# Mutating a minibinder against an HTH luxR-type domain-containing protein

The target was an HTH luxR-type domain-containing protein from unclassified Candidatus Gastranaerophilales.

Target sequence: MLGHEITNVKRENSKSILTGRELEYLSLASIGCENKMIGTILTVSKATVKKTFETVFVKLHARNRAHAVTIAFVHNILSEEIIRNITDKYSEKLQKYFYQD

Starting binder sequence: MSEKLVEEYLSIAERFFKGEPGAEEEVRKISKRVAAEKPSFAEAEKLAIRGADVGARVEAEFSKKGKEEEERNASFAHFKALRALMREVRSA

The two are predicted to dock like this:
């Protein structure tokens, strides 16, 4: 069911199963940002981040966020271009986190 | 795709996720070997999911020990490995 449902939706409908905002959460997760960092970058609470990922997991039939990132990338729901656009959008906040020693 | 190659891939990936020096290059090299066998989409997806299982385990182990930086690095390494694998498989 999981693989078939995801594959079927992708092939028959070019519309994203995830919202643009959900893609932001997943893109930041894919570069190693934990929930606290994602909350700071997106200006939302840690609780909101957790709830959003729970929604994403249901939509992707994922067991955890490593699976969610993987399913999304393999099925082109998440792409190199999407991740680059998101990391560029938040580059100043990301630089502050990754250059802060 | 042979089970031996799958096991070798997952072993190398785990070393990379744990931060072993040189393992990233080994992941790139074995991803080419996997792609050379021209796996089906289903085989590639299954391998990628098994890689995610390894990633989640390594992340959980670091999290349990309070090693937040290592946990973040493992998450990023997992995604780097996923990108390398899929880049090779898609171009094969």
């Amino acid at each position: 069911m999981l693989g078939h449902e995801i594959t079927n939706v992708k092939r028959e409908n070019s519309k994203s199963i995830l919202t643009g905002r959900e893609l932001e959460y997943l893109s930041l997760a894919s570069i190693g940002c934990e929930n606290k960092m994602i909350g700071t970058i997106l200006t939302v609470s840690k609780a909101t981040v957790k709830k959003t990922f729970e929604t994403v997991f249901v939509k992707l039939h994922a067991r955890n966020r490593a699976h969610a990132v993987t399913i999304a990338f393999v099925h082109n729901i998440l792409s190199e271009e999407i991740i680059r656009n998101i990391t560029d959008k938040y580059s100043e906040k990301l630089q502050k986190y990754f250059y802060q020693d | 795709m042979s089970e031996k190659l799958v096991e070798e891939y997952l072993s190398i990936a785990e070393r990379f996720f744990k931060g072993e020096p040189g393992a990233e290059e080994e992941v790139r090299k074995i991803s080419k070997r996997v792609a050379a066998e021209k796996p089906s989409f289903a085989e590639a997806e299954k391998l990628a999911i098994r890689g995610a299982d390894v990633g989640a385990r390594v992340e959980a182990e670091f999290s349990k020990k309070g090693k937040e930086e290592e946990e973040r690095n493992a998450s990023f390494a997992h995604f780097k490995a996923l990108r390398a694998l899929m880049r090779e498989v898609r171009s094969a």

All structures and outcomes here were computed predictions, with no experimental confirmation.

## Helix 3 and the interface margins

The first trial changed E to M at position 45, in binder helix 3. Benchmarked against the starting design, the variant ranked far lower for predicted binding. E45 had rested against target V74 and H75 and hydrogen-bonded to H75, whereas the variant could not be placed reliably on the target. Methionine probably made a poor substitute for that polar contact, and E45 stayed.

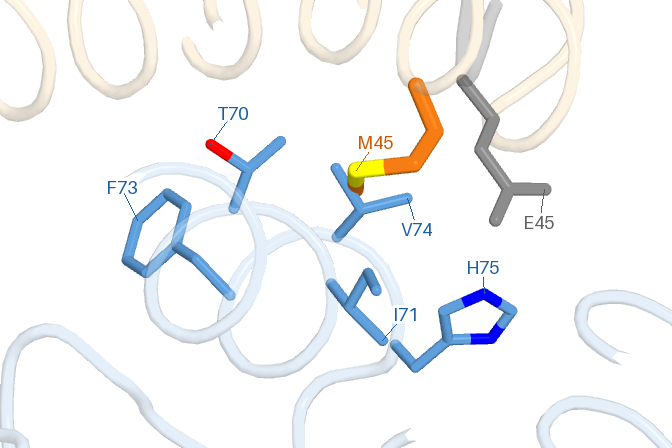
E (gray) to M (orange) at position 45, with the variant overlaid on the earlier pose and target residues, including V74 and H75, in blue. Each close-up shows one of several predicted models, with close polar atoms joined by dashes; the text follows the consensus of the predictions, so the two can differ.

The next trial combined E to T at position 59, in helix 3, with E to A at position 88, in helix 4. The predicted effect on binding was favorable. E59 had only grazed target A66, and neither T59 nor either residue at position 88 kept a steady contact. Elsewhere, binder R87 replaced R83 in a salt bridge to target E80, while binder R72 and R83 lost their packing against target E34 and F73, respectively. These contacts did not clearly explain the gain, and neither mutation could be credited alone. Both were carried forward as the current lead.

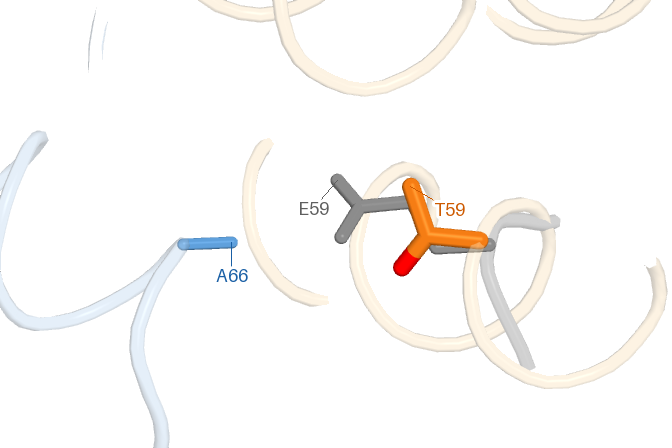
E to T at position 59, with target A66.

Changing I to T at position 49, in helix 3, strengthened predicted binding. I49 had packed against target H67 and T70; the smaller threonine only brushed these and target R63, while binder R83 regained target F73. A small polar side chain may have suited this polar patch better than a hydrocarbon did. This variant became the current lead.

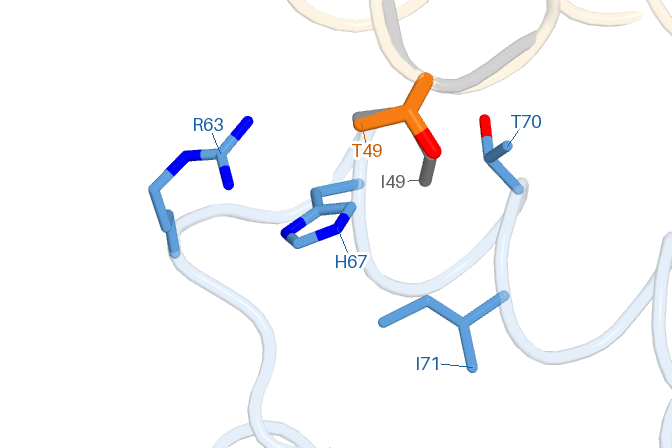
I to T at position 49, with target R63, H67, T70 and I71.

## The phenylalanine contacts and their neighbors

A trial in helix 4 paired F to P at position 79 with L to S at position 82. Against the current lead, it ranked far lower for predicted binding. F79 had contacted target S30, F73 and I83, and L82 had contacted target V69, T70 and F73. The variant yielded no trustworthy bound arrangement. Proline tends to break helices and serine offers little nonpolar surface, so either could have been responsible.

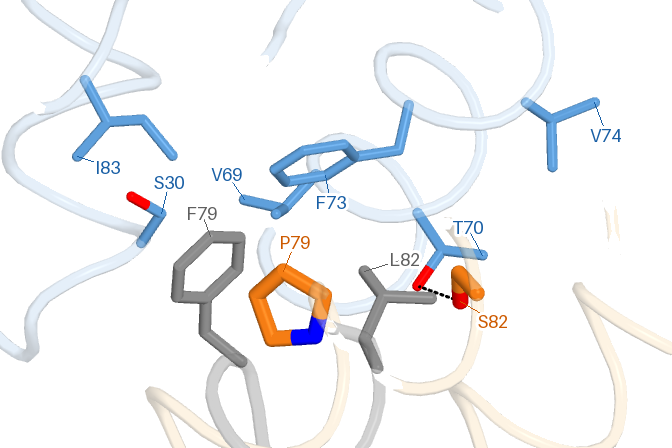
F to P at position 79 and L to S at position 82, with target S30, V69, T70, F73 and I83.

The effect of F to I at position 41, in helix 3, on modelled binding was strongly detrimental. The ring had lain against target V74 and H75, but isoleucine scarcely reached V74. New packing between binder T49 and target H67 apparently could not make up for the ring's reach and broad face.

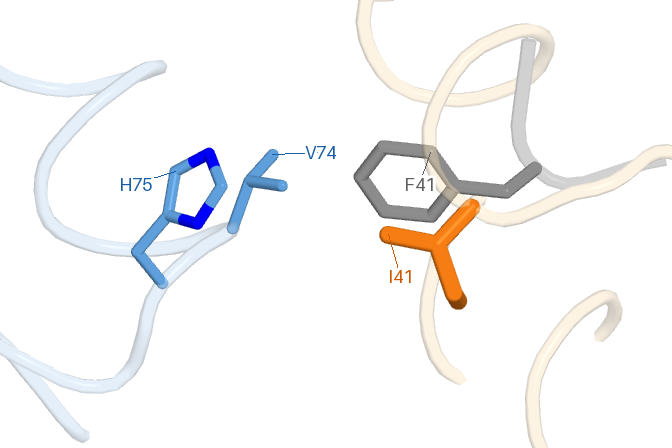
F to I at position 41, with target V74 and H75.

Together, R to L at position 72 and F to M at position 79, both in helix 4, greatly weakened predicted binding. R72 had lain along target G32 and M37, whereas L72 met target E34. M79 kept target S30 and reached V69, but gave up F73 and I83. Binder A52 gained target T70, and binder R83 formed a salt bridge with target E80. Lost aromatic packing was a plausible cause, though the mutations were not separated.

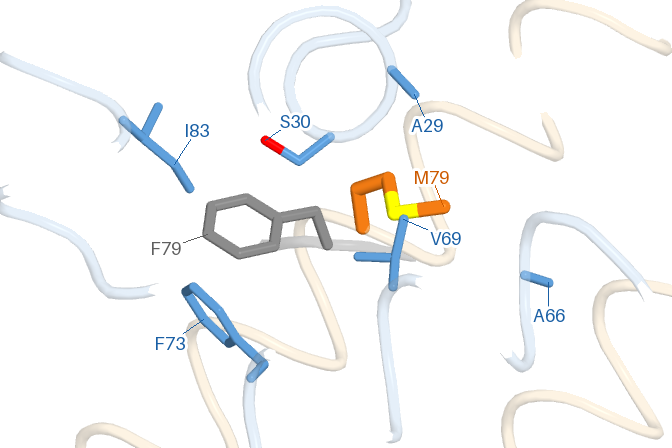
F to M at position 79, with target S30, V69, F73 and I83.

Another helix 4 trial joined E to M at position 69 with S to V at position 75. Compared with the current lead, it ranked lower for predicted binding. Position 69 had no lasting target contact before or after. S75 had skimmed target A29, S30 and G32, while valine pressed against G32. Its branched side chain may have fitted poorly so near the target backbone.

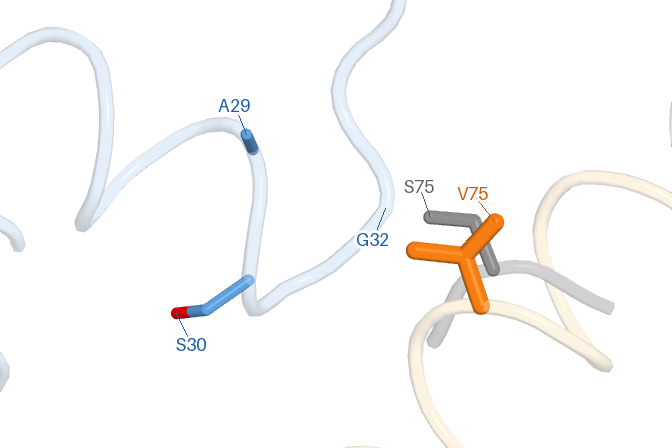
S to V at position 75, with target A29, S30 and G32.

The combined effect of F to A at position 76 and M to Q at position 86 on predicted binding was detrimental. In helix 4, F76 had leaned on target I31, while alanine only brushed target S30, I31 and G32. Q86 retained methionine's contact with target F73 but lost V74, and binder R83 also left F73. Both mutations reduced nonpolar packing, so either might have contributed.

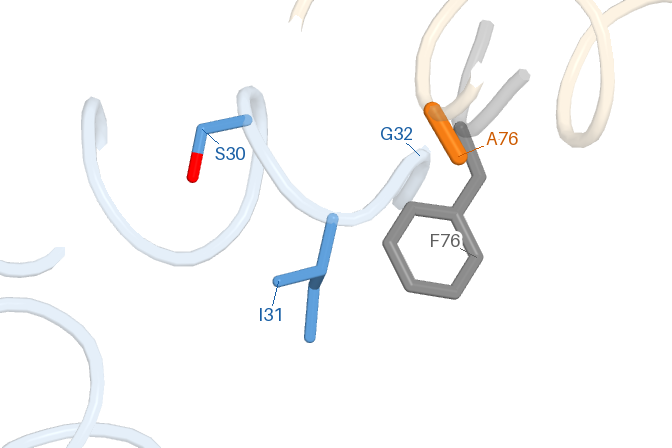
F to A at position 76, with target S30, I31 and G32.

## The target-facing side of helix 3

Combining A to V at position 52 with R to N at position 90 sharply weakened predicted binding. A52 had sat against target A66; valine met target H67 and T70 instead. At the end of helix 4, N90 lost arginine's hydrogen bonds to target N76 and the backbone of F73 and V74. Binder F79 gained packing, but binder E45 stopped packing against target H75, and binder R72 left target G32 and M37. Crowding and lost hydrogen bonds were both possible causes.

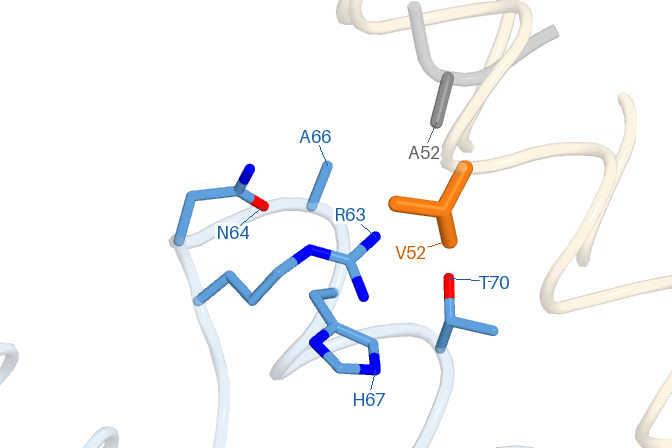
A to V at position 52, with target A66, H67 and T70.

The following trial changed only A to Q at position 52. Benchmarked against the current lead, it ranked far lower for computed binding. Glutamine kept target A66 and added H67, and binder F76, F79 and R83 gained contacts. Yet binder E45 and R72 lost the same packing as in the preceding trial, suggesting that bulk here disturbed the fit elsewhere.

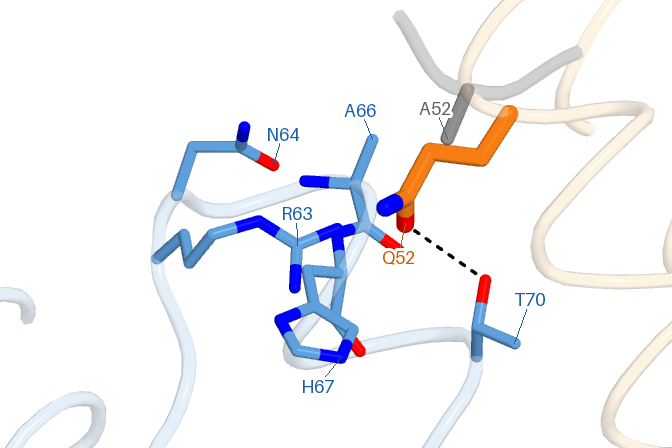
A to Q at position 52, with target A66, H67 and T70.

The predicted effect of E to Y at position 45 on binding was severely detrimental. Tyrosine kept target V74 and reached I71, but lost both the packing and the hydrogen bond with target H75. Taken with the methionine result, this suggested that hydrophobic surface could not replace the glutamate-histidine pairing.

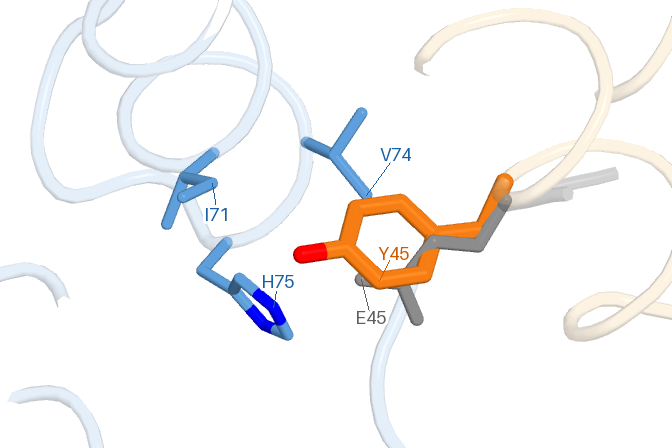
E to Y at position 45, with target I71, V74 and H75.

Changing A to I at position 48 left predicted binding much weaker. Alanine had lightly touched target T70 and V74. Isoleucine packed against T70, and the binder shifted: its E45 traded target V74 and the H75 hydrogen bond for target H67, while its S75 hydrogen-bonded to the backbone of target G32. The larger side chain probably pushed the helix out of place.

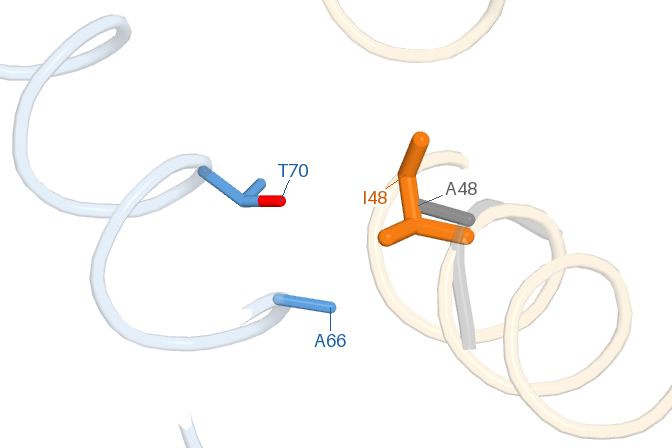
A to I at position 48, with the earlier binder overlaid on the new pose beside target A66 and T70.

The variant with A to H at position 52 ranked far below the current lead for predicted binding. Like glutamine, histidine added target H67 to the A66 contact. The pose moved, and despite gains elsewhere, binder R72 lost target G32 and M37 and binder H78 lost target A66. All the replacements at position 52 were consistent with there being little room beyond a methyl group.

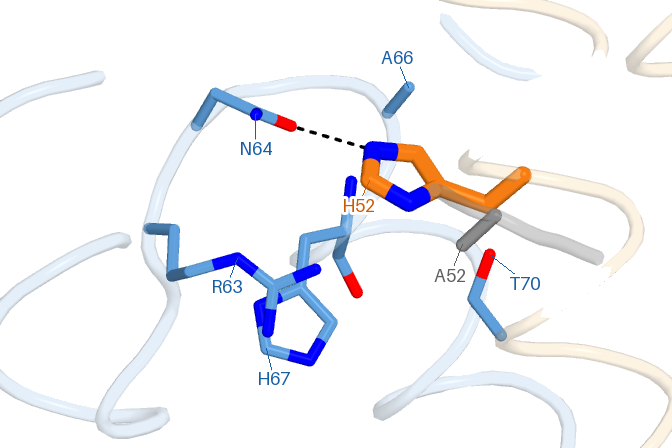
A to H at position 52, with target A66, H67 and T70.

## The two ends of helix 4

The effect of R to F at position 83 with R to N at position 90 on modelled binding was detrimental. Binder F83 packed against target F73 and E80 as arginine had, but binder R87 lost its salt bridge to E80. N90 again made none of arginine's hydrogen bonds. These polar losses probably mattered, although neither mutation was tested alone.

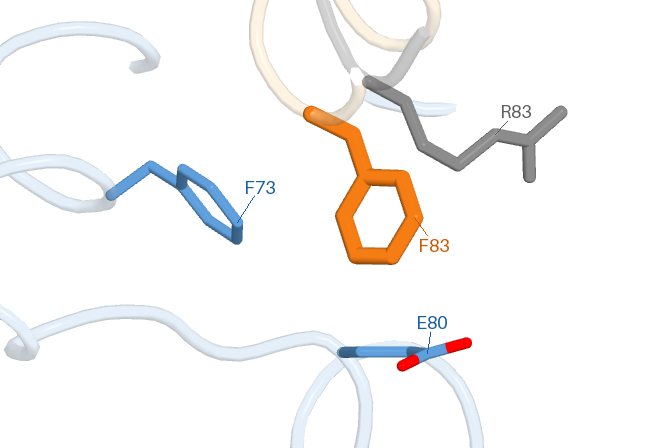
R to F at position 83, with target F73 and E80.

Pairing A to Y at position 48, in helix 3, with R to K at position 90 greatly weakened predicted binding. Tyrosine pressed on target V74, which alanine had only grazed. Lysine kept the positive charge but none of arginine's hydrogen bonds. Although binder A56 and R83 gained contacts, binder F41 and E45 lost packing against target H75, and binder L82 lost target V69. Crowding, loss of arginine's branched hydrogen-bonding group, or both may have been responsible.

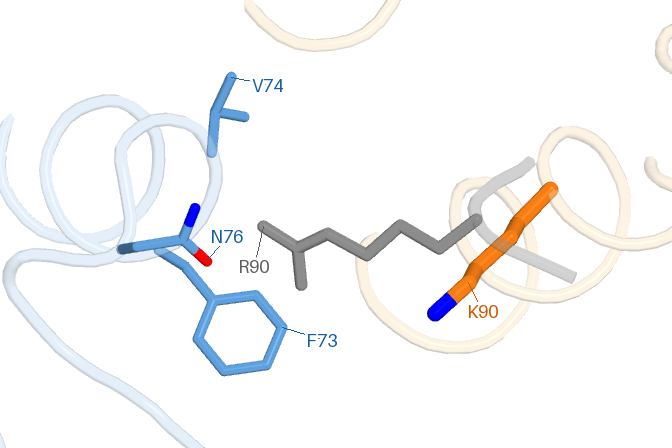
R to K at position 90, with target F73, V74 and N76.

The variant with F to Y at position 76 ranked about equally with the current lead for predicted binding and was not kept. Both rings rested on target I31, so the added hydroxyl seemed to be tolerated without contributing.

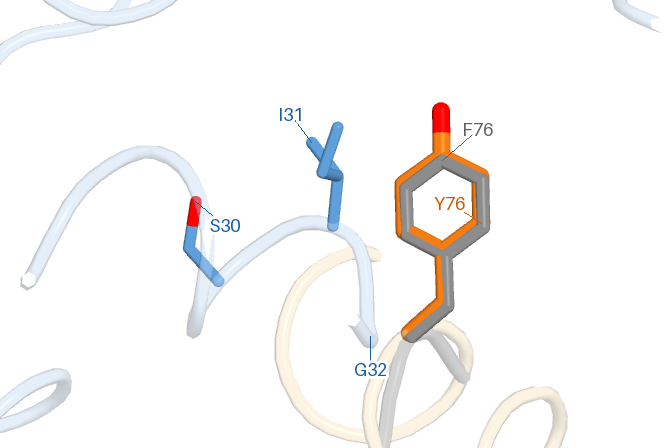
F to Y at position 76, with target S30, I31 and G32.

The effect of E to I at position 69 on predicted binding was roughly neutral, and the current lead stayed. Neither side chain steadily contacted the target. This tolerance hinted that valine at position 75 had caused the earlier paired loss, though methionine at position 69 was never tested alone.

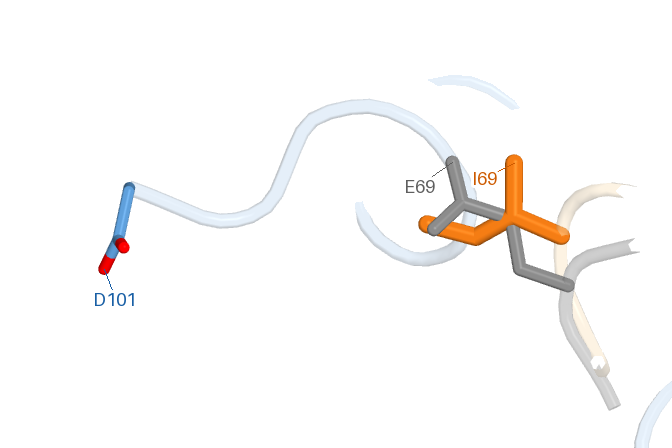
E to I at position 69, with target D101.

## The whole interface

The best design carried I to T at position 49, E to T at position 59 and E to A at position 88. It ranked far above the start for predicted binding, with a confidently modelled interface.

Final binder sequence: MSEKLVEEYLSIAERFFKGEPGAEEEVRKISKRVAAEKPSFAEAEKLATRGADVGARVTAEFSKKGKEEEERNASFAHFKALRALMRAVRSA

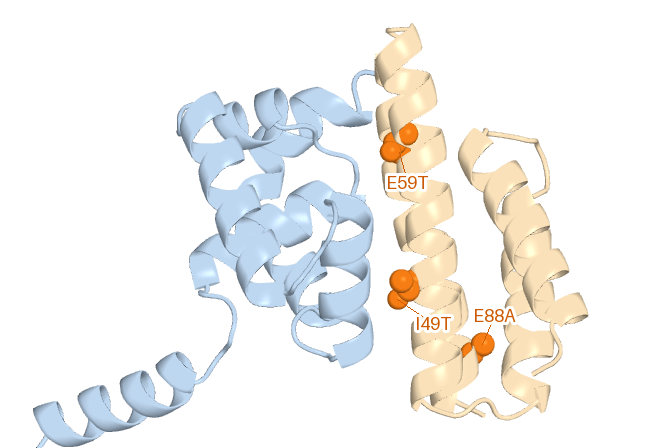
The final complex, with the target pale blue, the binder pale orange and side chains that differ from the start as orange spheres.

On binder helix 3, the predictions favored aromatic F41 and hydrogen-bonding E45 against target V74 and H75, small alanines at positions 48 and 52, and threonine over isoleucine at position 49.

On helix 4, where most evidence came from paired mutations, they favored nonpolar F79, L82 and M86 around target F73, an aromatic ring at position 76 against target I31, and arginine at position 90 for hydrogen bonding. The best design also packed R72 against target G32 and M37, hydrogen-bonded H78 to target T70, and formed salt bridges from D53 to target R63 and from R87 to target E80, though none of these was tested in isolation.

The predictions argued against added bulk at binder positions 48, 52 and possibly 75, against replacing E45, and against proline or small polar residues in the nonpolar cluster. They favored preserving the fit of both helices over adding contacts at any one site.